Client: What is the target, and which site does the binder face?

Consultant: It is a blue (type 1) copper domain-containing protein from Alphaproteobacteria, possibly just one domain of it. The site is mostly loops, with some strand, and is rich in lysine and arginine.

Client: The target sequence is: MVGEVKVDGGKRLKNLVVYLEPADAKTAAAVKHQRVTQKGRRFNPRISVIVAGGNVTYVNDEDQEIDHNVYSLSKTRKFDIGLASKGSKHTVEFTKPGVVKYYCSVHKNMDGIVVVVPSPYFAVLDKPGEFKLDGVPAGAWRLSAAITHRRYKAKPVALSITGEQPASVELRISRKRRKR

The starting design, a helical minibinder, is: NEIEELLKDDPKLFNETKKYYKKLIKEGIKDRREIYRKFGEYIDEEEKKDPDVDQEFIIMVMRYLIQ

Predicted complex (target, then binder):
């Protein structure tokens, strides 16, 4: 299928993940394992995508004896791997779909993101625009996006995959209303 | 600048968060990892008072202050 992401009000969002629901948790070819390194006082890659039920292995890959940490206060997945020395490895499981922001609690300006998607049918976009999802089985789906900016959300779109694809599906992203 | 944006976005929540941070410092809690842990507890308590509290905003303010 093909589509286009548009942002109401013209906000220039970055690093978003379009995806389909419902979850196909039984797909064996899903991205279930990711490796994230801590090197140069950065998480590499800064943004990882996994299918719900997958995991991330964090590796302190520094060339020097520099300690790190990975800490998340996100409601979706709270965790703390403790103090991580050079060469150490720690694996964290993610079962709940959502955006999980994590940080090094040792060094400032050192953060990363795991986007947990409900199915293997997703695409990572550097900015809003056109996208393509290949190999989607026939059936009823819901198109949405995980957005790293806390004030923005996607309006989910119901669609059907039948073998004849729609010309294009539009996904709109808008600013969340402030309560008060 | 980032502090101006945080203050403009929610001055009340910014100041409440800063007050809690200052309380931790006054209590002698200066270790970055312990501050992160205490803020996890604080966010849980704030959620009990208001389930819709902007938890990510609290985290952003804490990370700004701890630098």
């Amino acid at each position: 299928m093909v589509g286009e992401v548009k942002v109401d009000g013209g906000k220039r969002l970055k690093n978003l993940v379009v995806y389909l629901e419902p979850a196909d948790a039984k797909t064996a070819a899903a991205v279930k394992h990711q490796r994230v390194t801590q090197k140069g006082r950065r998480f590499n890659p800064r943004i990882s995508v996994i299918v719900a039920g997958g995991n991330v292995t964090y590796v302190n890959d520094e060339d020097q004896e520099i300690d790190h940490n990975v800490y998340s206060l996100s409601k979706t997945r709270k965790f703390d791997i403790g103090l991580a020395s050079k060469g150490s490895k720690h694996t964290v499981e993610f079962t709940k779909p959502g955006v999980v922001k994590y940080y090094c609690s040792v060094h400032k300006n050192m953060d990363g993101i795991v986007v947990v998607v409900p199915s293997p049918y997703f695409a990572v976009l550097d900015k809003p625009g056109e996208f393509k999802l290949d190999g989607v089985p026939a059936g009823a789906w819901r198109l949405s996006a995980a957005i790293t900016h806390r004030r923005y959300k996607a309006k989910p779109v119901a669609l059907s995959i039948t073998g004849e694809q729609p010309a294009s599906v539009e996904l709109r992203i808008s600013r969340k209303r402030r309560k008060r | 600048n980032e502090i101006e944006e945080l203050l403009k976005d929610d001055p009340k929540l910014f100041n409440e968060t800063k007050k809690y941070y200052k309380k931790l410092i006054k209590e002698g809690i200066k270790d970055r990892r312990e501050i992160y842990r205490k803020f996890g507890e604080y966010i849980d308590e704030e959620e009990k008072k208001d389930p819709d509290v902007d938890q990510e905003f609290i985290i952003m303010v804490m990370r700004y202050l701890i630098q």

Consultant: Every structure and binding effect I describe is computed, not measured. The binder has 67 residues, so higher numbers belong to the target. Each candidate is compared with the reference, the best design so far.

Client: What does F57Y do?

Consultant: It is predicted to be harmless, with no real gain, so the reference stays. Either ring on the binder's helix 4 rests against target R150, and the added hydroxyl appears to contribute little.

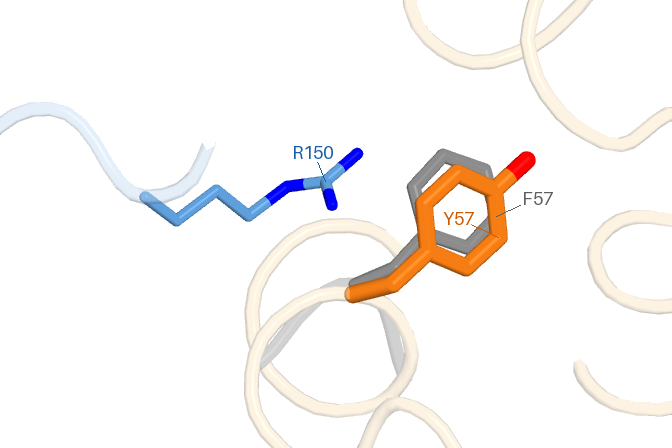
F57Y beside target R150, with the old side chain gray, the new one orange and target residues blue. These views use one predicted model apiece and draw its polar contacts as dashes; the text goes by what most predictions agree on, which may be fewer bonds.

Client: And R32Q/E47D/F57K?

Consultant: This candidate underperforms in silico. On helix 3, Q32 keeps the hydrogen bond to the target's S105 backbone, and D47 keeps the salt bridge to K75. But K57 loses R150, and binder D9 lets go of R150 and R178. Lysine beside arginine may be repulsive, though the mutations cannot be separated.

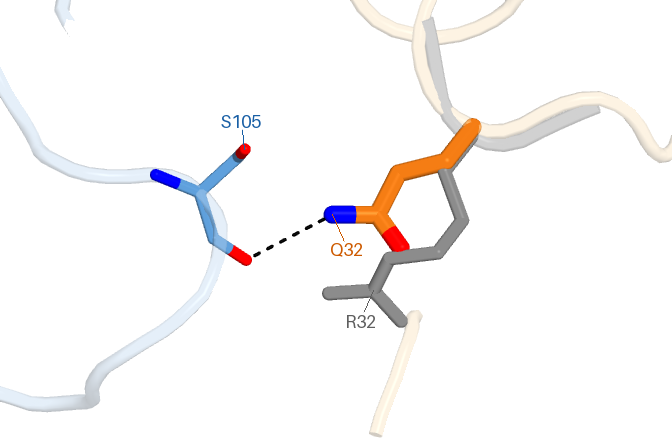
R32Q near target S105, with the old binder overlaid on the new pose.

Client: How about D9Y/R37W/R63W?

Consultant: It is predicted to be very harmful. In the reference, D9 on helix 1 pairs with target R150 and R178, R37 grazes Y71, and R63 lies against Y103 while pairing with D111. The candidate has no reliable placement, so its contacts are unknown. Trading charges for bulky rings plausibly costs both pairing and fit.

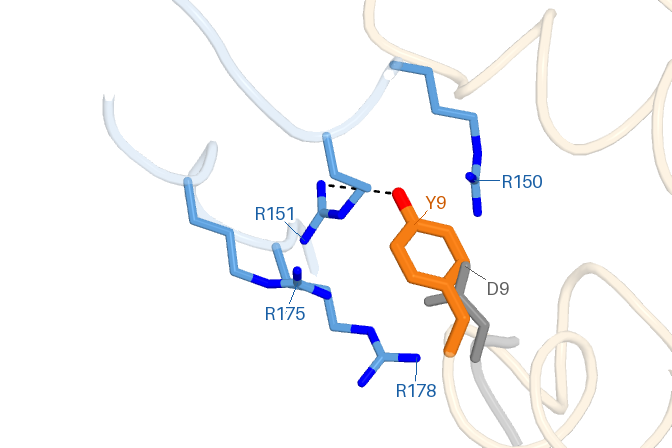
D9Y with target R150, R151, R175 and R178.

Client: What happens with R33V?

Consultant: It outperforms in silico and becomes the reference. R33 on helix 3 paired with target D80 and lay against G82 and S105, whereas valine only brushes S105. Binder R37 takes over the D80 salt bridge, Y36 hydrogen-bonds to N69, and G40's backbone to K78. The shorter side chain may let the helix settle better.

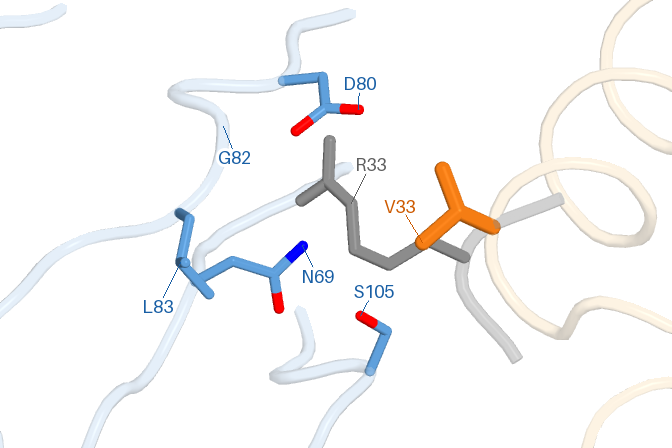
R33V with target N69, D80, G82, L83 and S105.

Client: What about D10G/R37H/F39L?

Consultant: The combination is predicted to be harmful. G10, in a loop, loses a faint contact with target R180. On helix 3, L39 meets L73 more fully than phenylalanine did, and H37 touches Y71 but reduces the D80 salt bridge to a hydrogen bond. Binder Y36 also loses N69 and D80, so a weaker polar network is one possible cause.

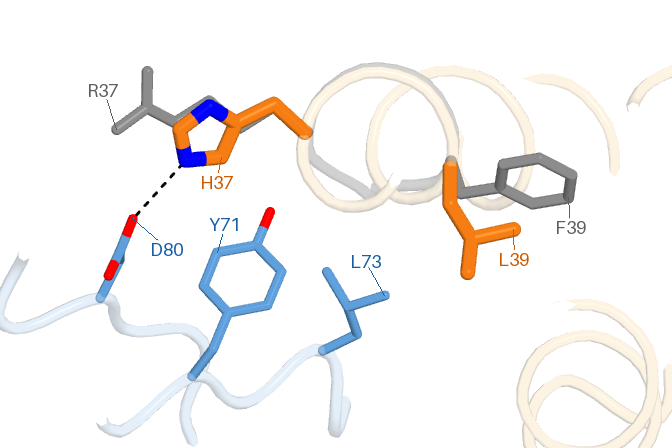
R37H/F39L with target Y71, L73 and D80.

Client: How does M62A/R63L fare?

Consultant: It underperforms badly in silico. On helix 4, alanine gives up methionine's contact with target L73, while leucine stays against Y103 but cannot make arginine's hydrogen bond to Y71. The binder shifts, and Y36 leaves N69 and D80. Either the lost bulk or the lost polar group could be responsible.

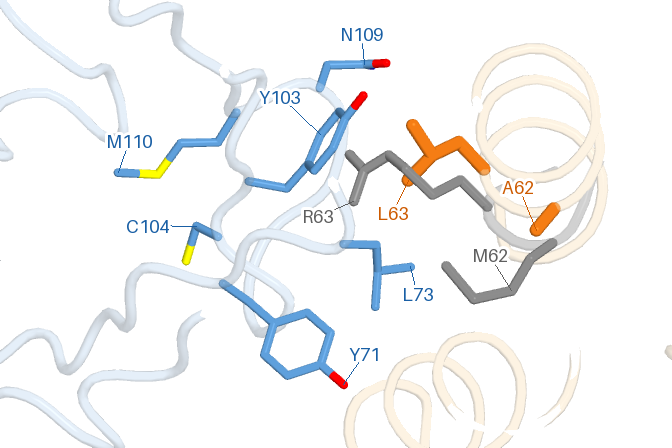
M62A/R63L with target Y71, L73, Y103, C104, N109 and M110.

Client: And K8S/Q55Y?

Consultant: This pair is predicted to be harmful. On helix 1, S8 hydrogen-bonds to target R178, where lysine had no stable partner. On helix 4, Q55 only grazed K75, while Y55 covers L73, S74 and K75 and bonds to the K75 backbone. These gains do not explain the result, though binder Y36 again loses N69 and D80.

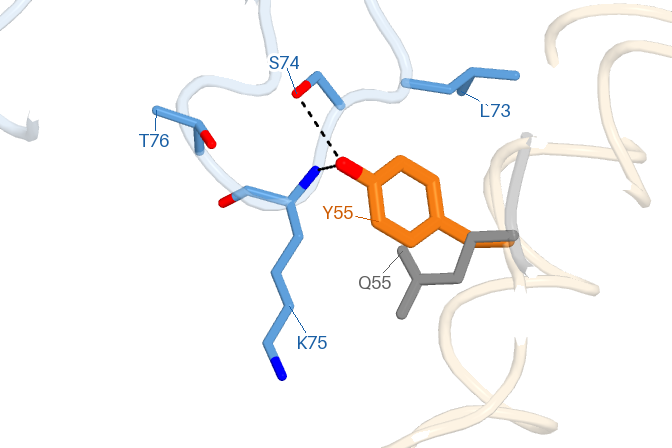
Q55Y with target L73, S74, K75 and T76.

Client: What does Q55N/E56D/M60E do?

Consultant: It is predicted to be helpful, and the reference now adds all three to R33V. On helix 4, N55 hydrogen-bonds to the target's L73 backbone and rests against K75. D56 trades glutamate's contacts with K101 and R150 for a hydrogen bond to S74. E60 stays against R150, adding a salt bridge methionine could not make.

The binder shifts, bringing its E5 to R175 and R178 and its L6 to R150. Better charge matching is a plausible reason, though no single mutation can be credited. Y36 loses N69 and D80 here too, so those contacts look dispensable.

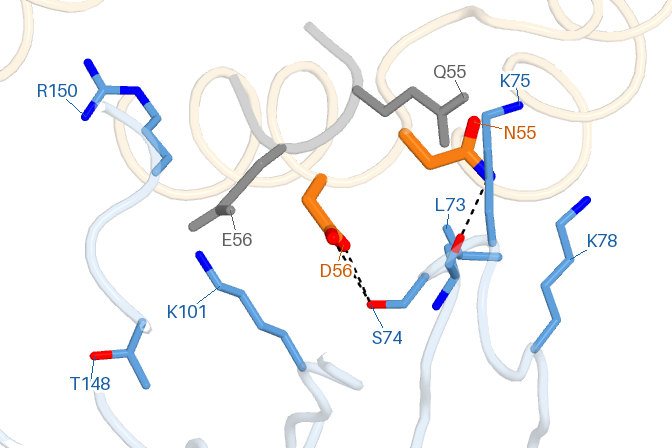
Q55N/E56D with target L73, S74, K75, K78, K101, T148 and R150.

Client: How about Y36K/N55E/D56A?

Consultant: In silico, it underperforms by a wide margin. K36 keeps touching target Y71 and pairs with D80, but loses tyrosine's contacts with Y103 and S105. E55 bonds to S74 and the K75 backbone instead of L73, and A56 gives up its S74 bond. The binder moves and E5 loses its arginine partners, which the new contacts apparently cannot offset.

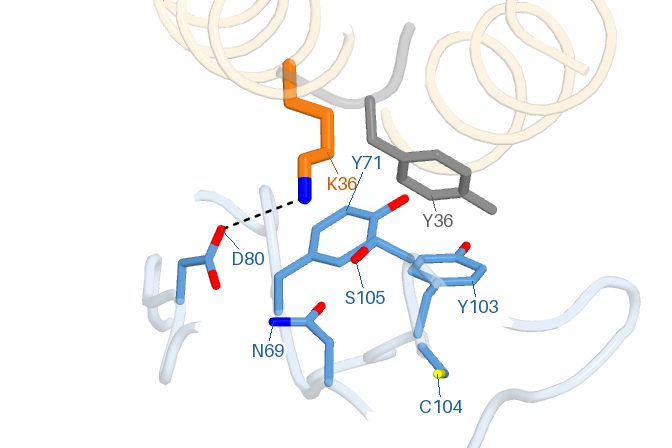
Y36K with target N69, Y71, D80, Y103, C104 and S105.

Client: What about I59F/E60Q?

Consultant: The prediction is that it is harmful. F59 on helix 4 adds target Y71 to isoleucine's contacts with L73 and Y103, while binder Y36 loses Y103. Neutral Q60 forfeits the R150 salt bridge and only skims K101 and R150. The missing charge is a likely cost, but the larger ring may also crowd the patch.

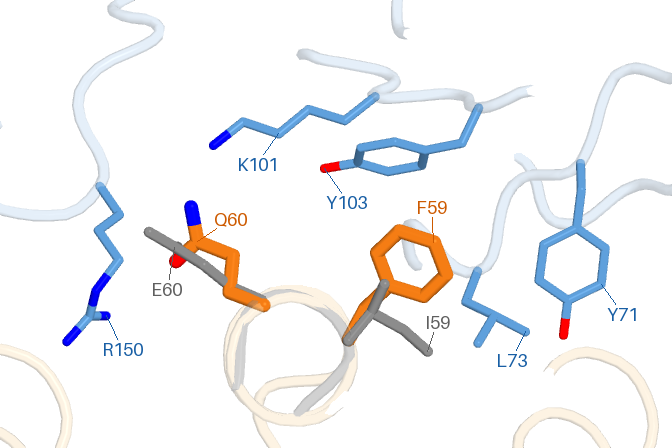
I59F/E60Q with target Y71, L73, K101, Y103 and R150.

Client: And R32E?

Consultant: It underperforms in silico. Arginine lay against target K108, and glutamate forms a salt bridge with it. However, binder V33 loses V106, and Y36 loses Y103 and its backbone bond to Y71. The new pairing may come at the expense of how helix 3 sits.

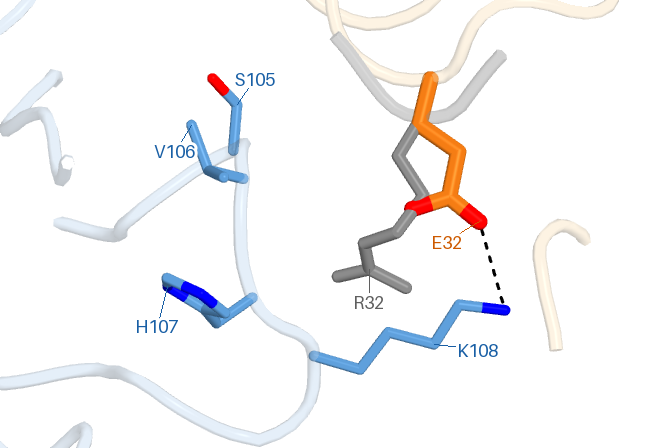
R32E with target S105, V106, H107 and K108.

Client: What happens with Y36Q?

Consultant: It is predicted to be harmless, though no improvement, and is not carried forward. Glutamine still lies against target Y71 and S105, without the Y103 contact or the backbone bond to Y71. Binder R63 loses its salt bridge to D111 while D54 gains one to R150. The ring seems replaceable.

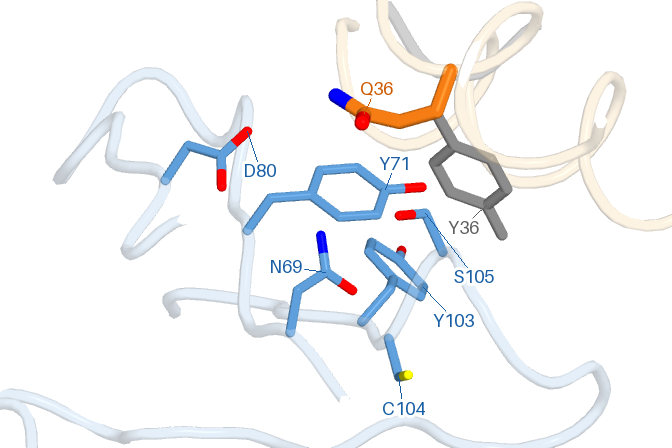
Y36Q with target N69, Y71, D80, Y103, C104 and S105.

Client: How does L6E/R32E fare?

Consultant: It is predicted to be severely harmful. E6 on helix 1 touches target H149 in place of leucine's R150, and E32 leaves K108, only brushing S105. Binder E5 loses R175 and R178, and K8 loses R178. Since R32E alone costs less, L6E probably adds damage by unsettling helix 1.

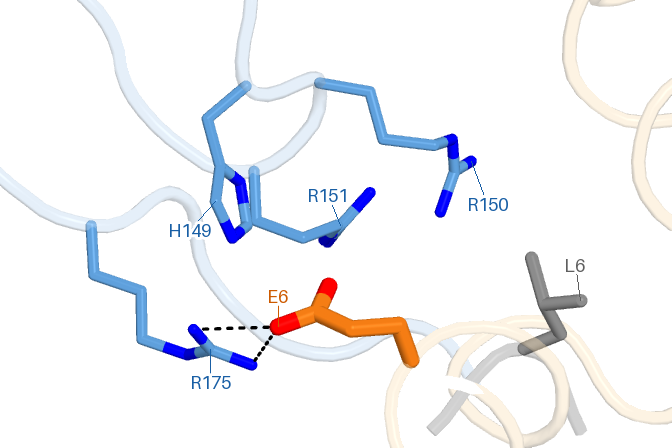
L6E with target H149, R150, R151 and R175.

Client: What about D52K?

Consultant: This reversal of charge is predicted to be harmless, and the reference is unchanged. Either side chain on this binder loop only grazes target K75, probably too distantly for charge to matter.

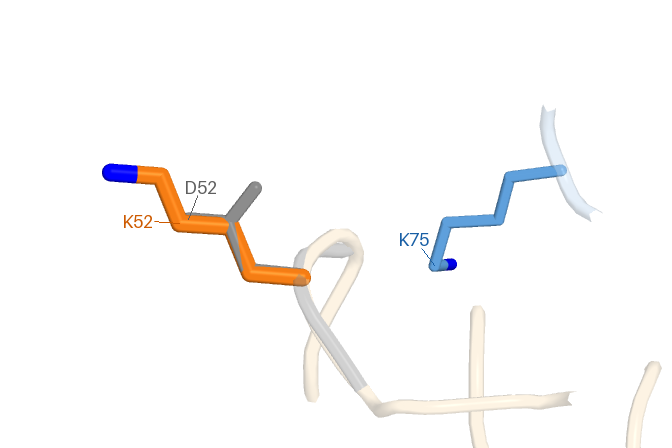
D52K beside target K75.

Client: And I43V/F57M?

Consultant: The pair outperforms in silico and becomes the reference. V43 on helix 3 keeps isoleucine's contact with target L73, and M57 lies against R150, which phenylalanine by now only skimmed. Binder D54 gains a salt bridge to R150, N55 meets L73 and I59 meets Y71, while L6 loses R150 and Y36 loses Y103. A smaller branch and a flexible chain may allow a closer fit, though their shares are unknown.

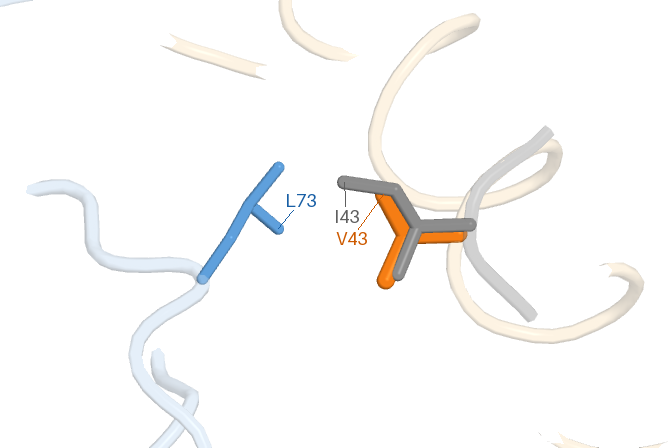
I43V beside target L73.

Client: Which design is best overall?

Consultant: The one carrying R33V/I43V/Q55N/E56D/F57M/M60E. It far outperforms the start in silico, and its interface is predicted with confidence.

Its sequence is: NEIEELLKDDPKLFNETKKYYKKLIKEGIKDRVEIYRKFGEYVDEEEKKDPDVDNDMIIEVMRYLIQ

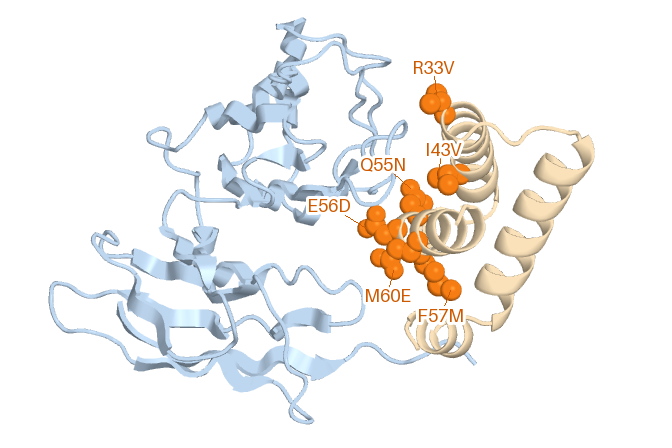
The whole final complex, with the target pale blue, the binder pale orange and side chains that differ from the start as orange spheres.

Client: So what does this target want from a binder?

Consultant: The predictions favor acidic side chains facing its basic residues. Binder E5 and D9 meet R175 and R178, while D9, D54 and E60 meet R150, with E60 also reaching K101. D44 and E47 pair with K78, and E47 with K75.

They also favor moderate nonpolar side chains, V43 and I59, over the patch formed by target Y71, L73 and Y103, with binder Y36 and R63 alongside. Short polar residues at 55 and 56 suit the target's L73 backbone and S74. Valine beats arginine at 33, and methionine at 57 fits against R150. Position 36 tolerates glutamine, and 52 takes either charge.

The predictions argue against glutamate at 32, and probably at 6. With less certainty, because these mutations came in groups, they discourage removing the charge at 9, 37, 60 or 63, shrinking 62, placing lysine at 36 or 57, and adding rings at 55 or 59. A new contact seems worthwhile only if the rest of the interface stays well seated.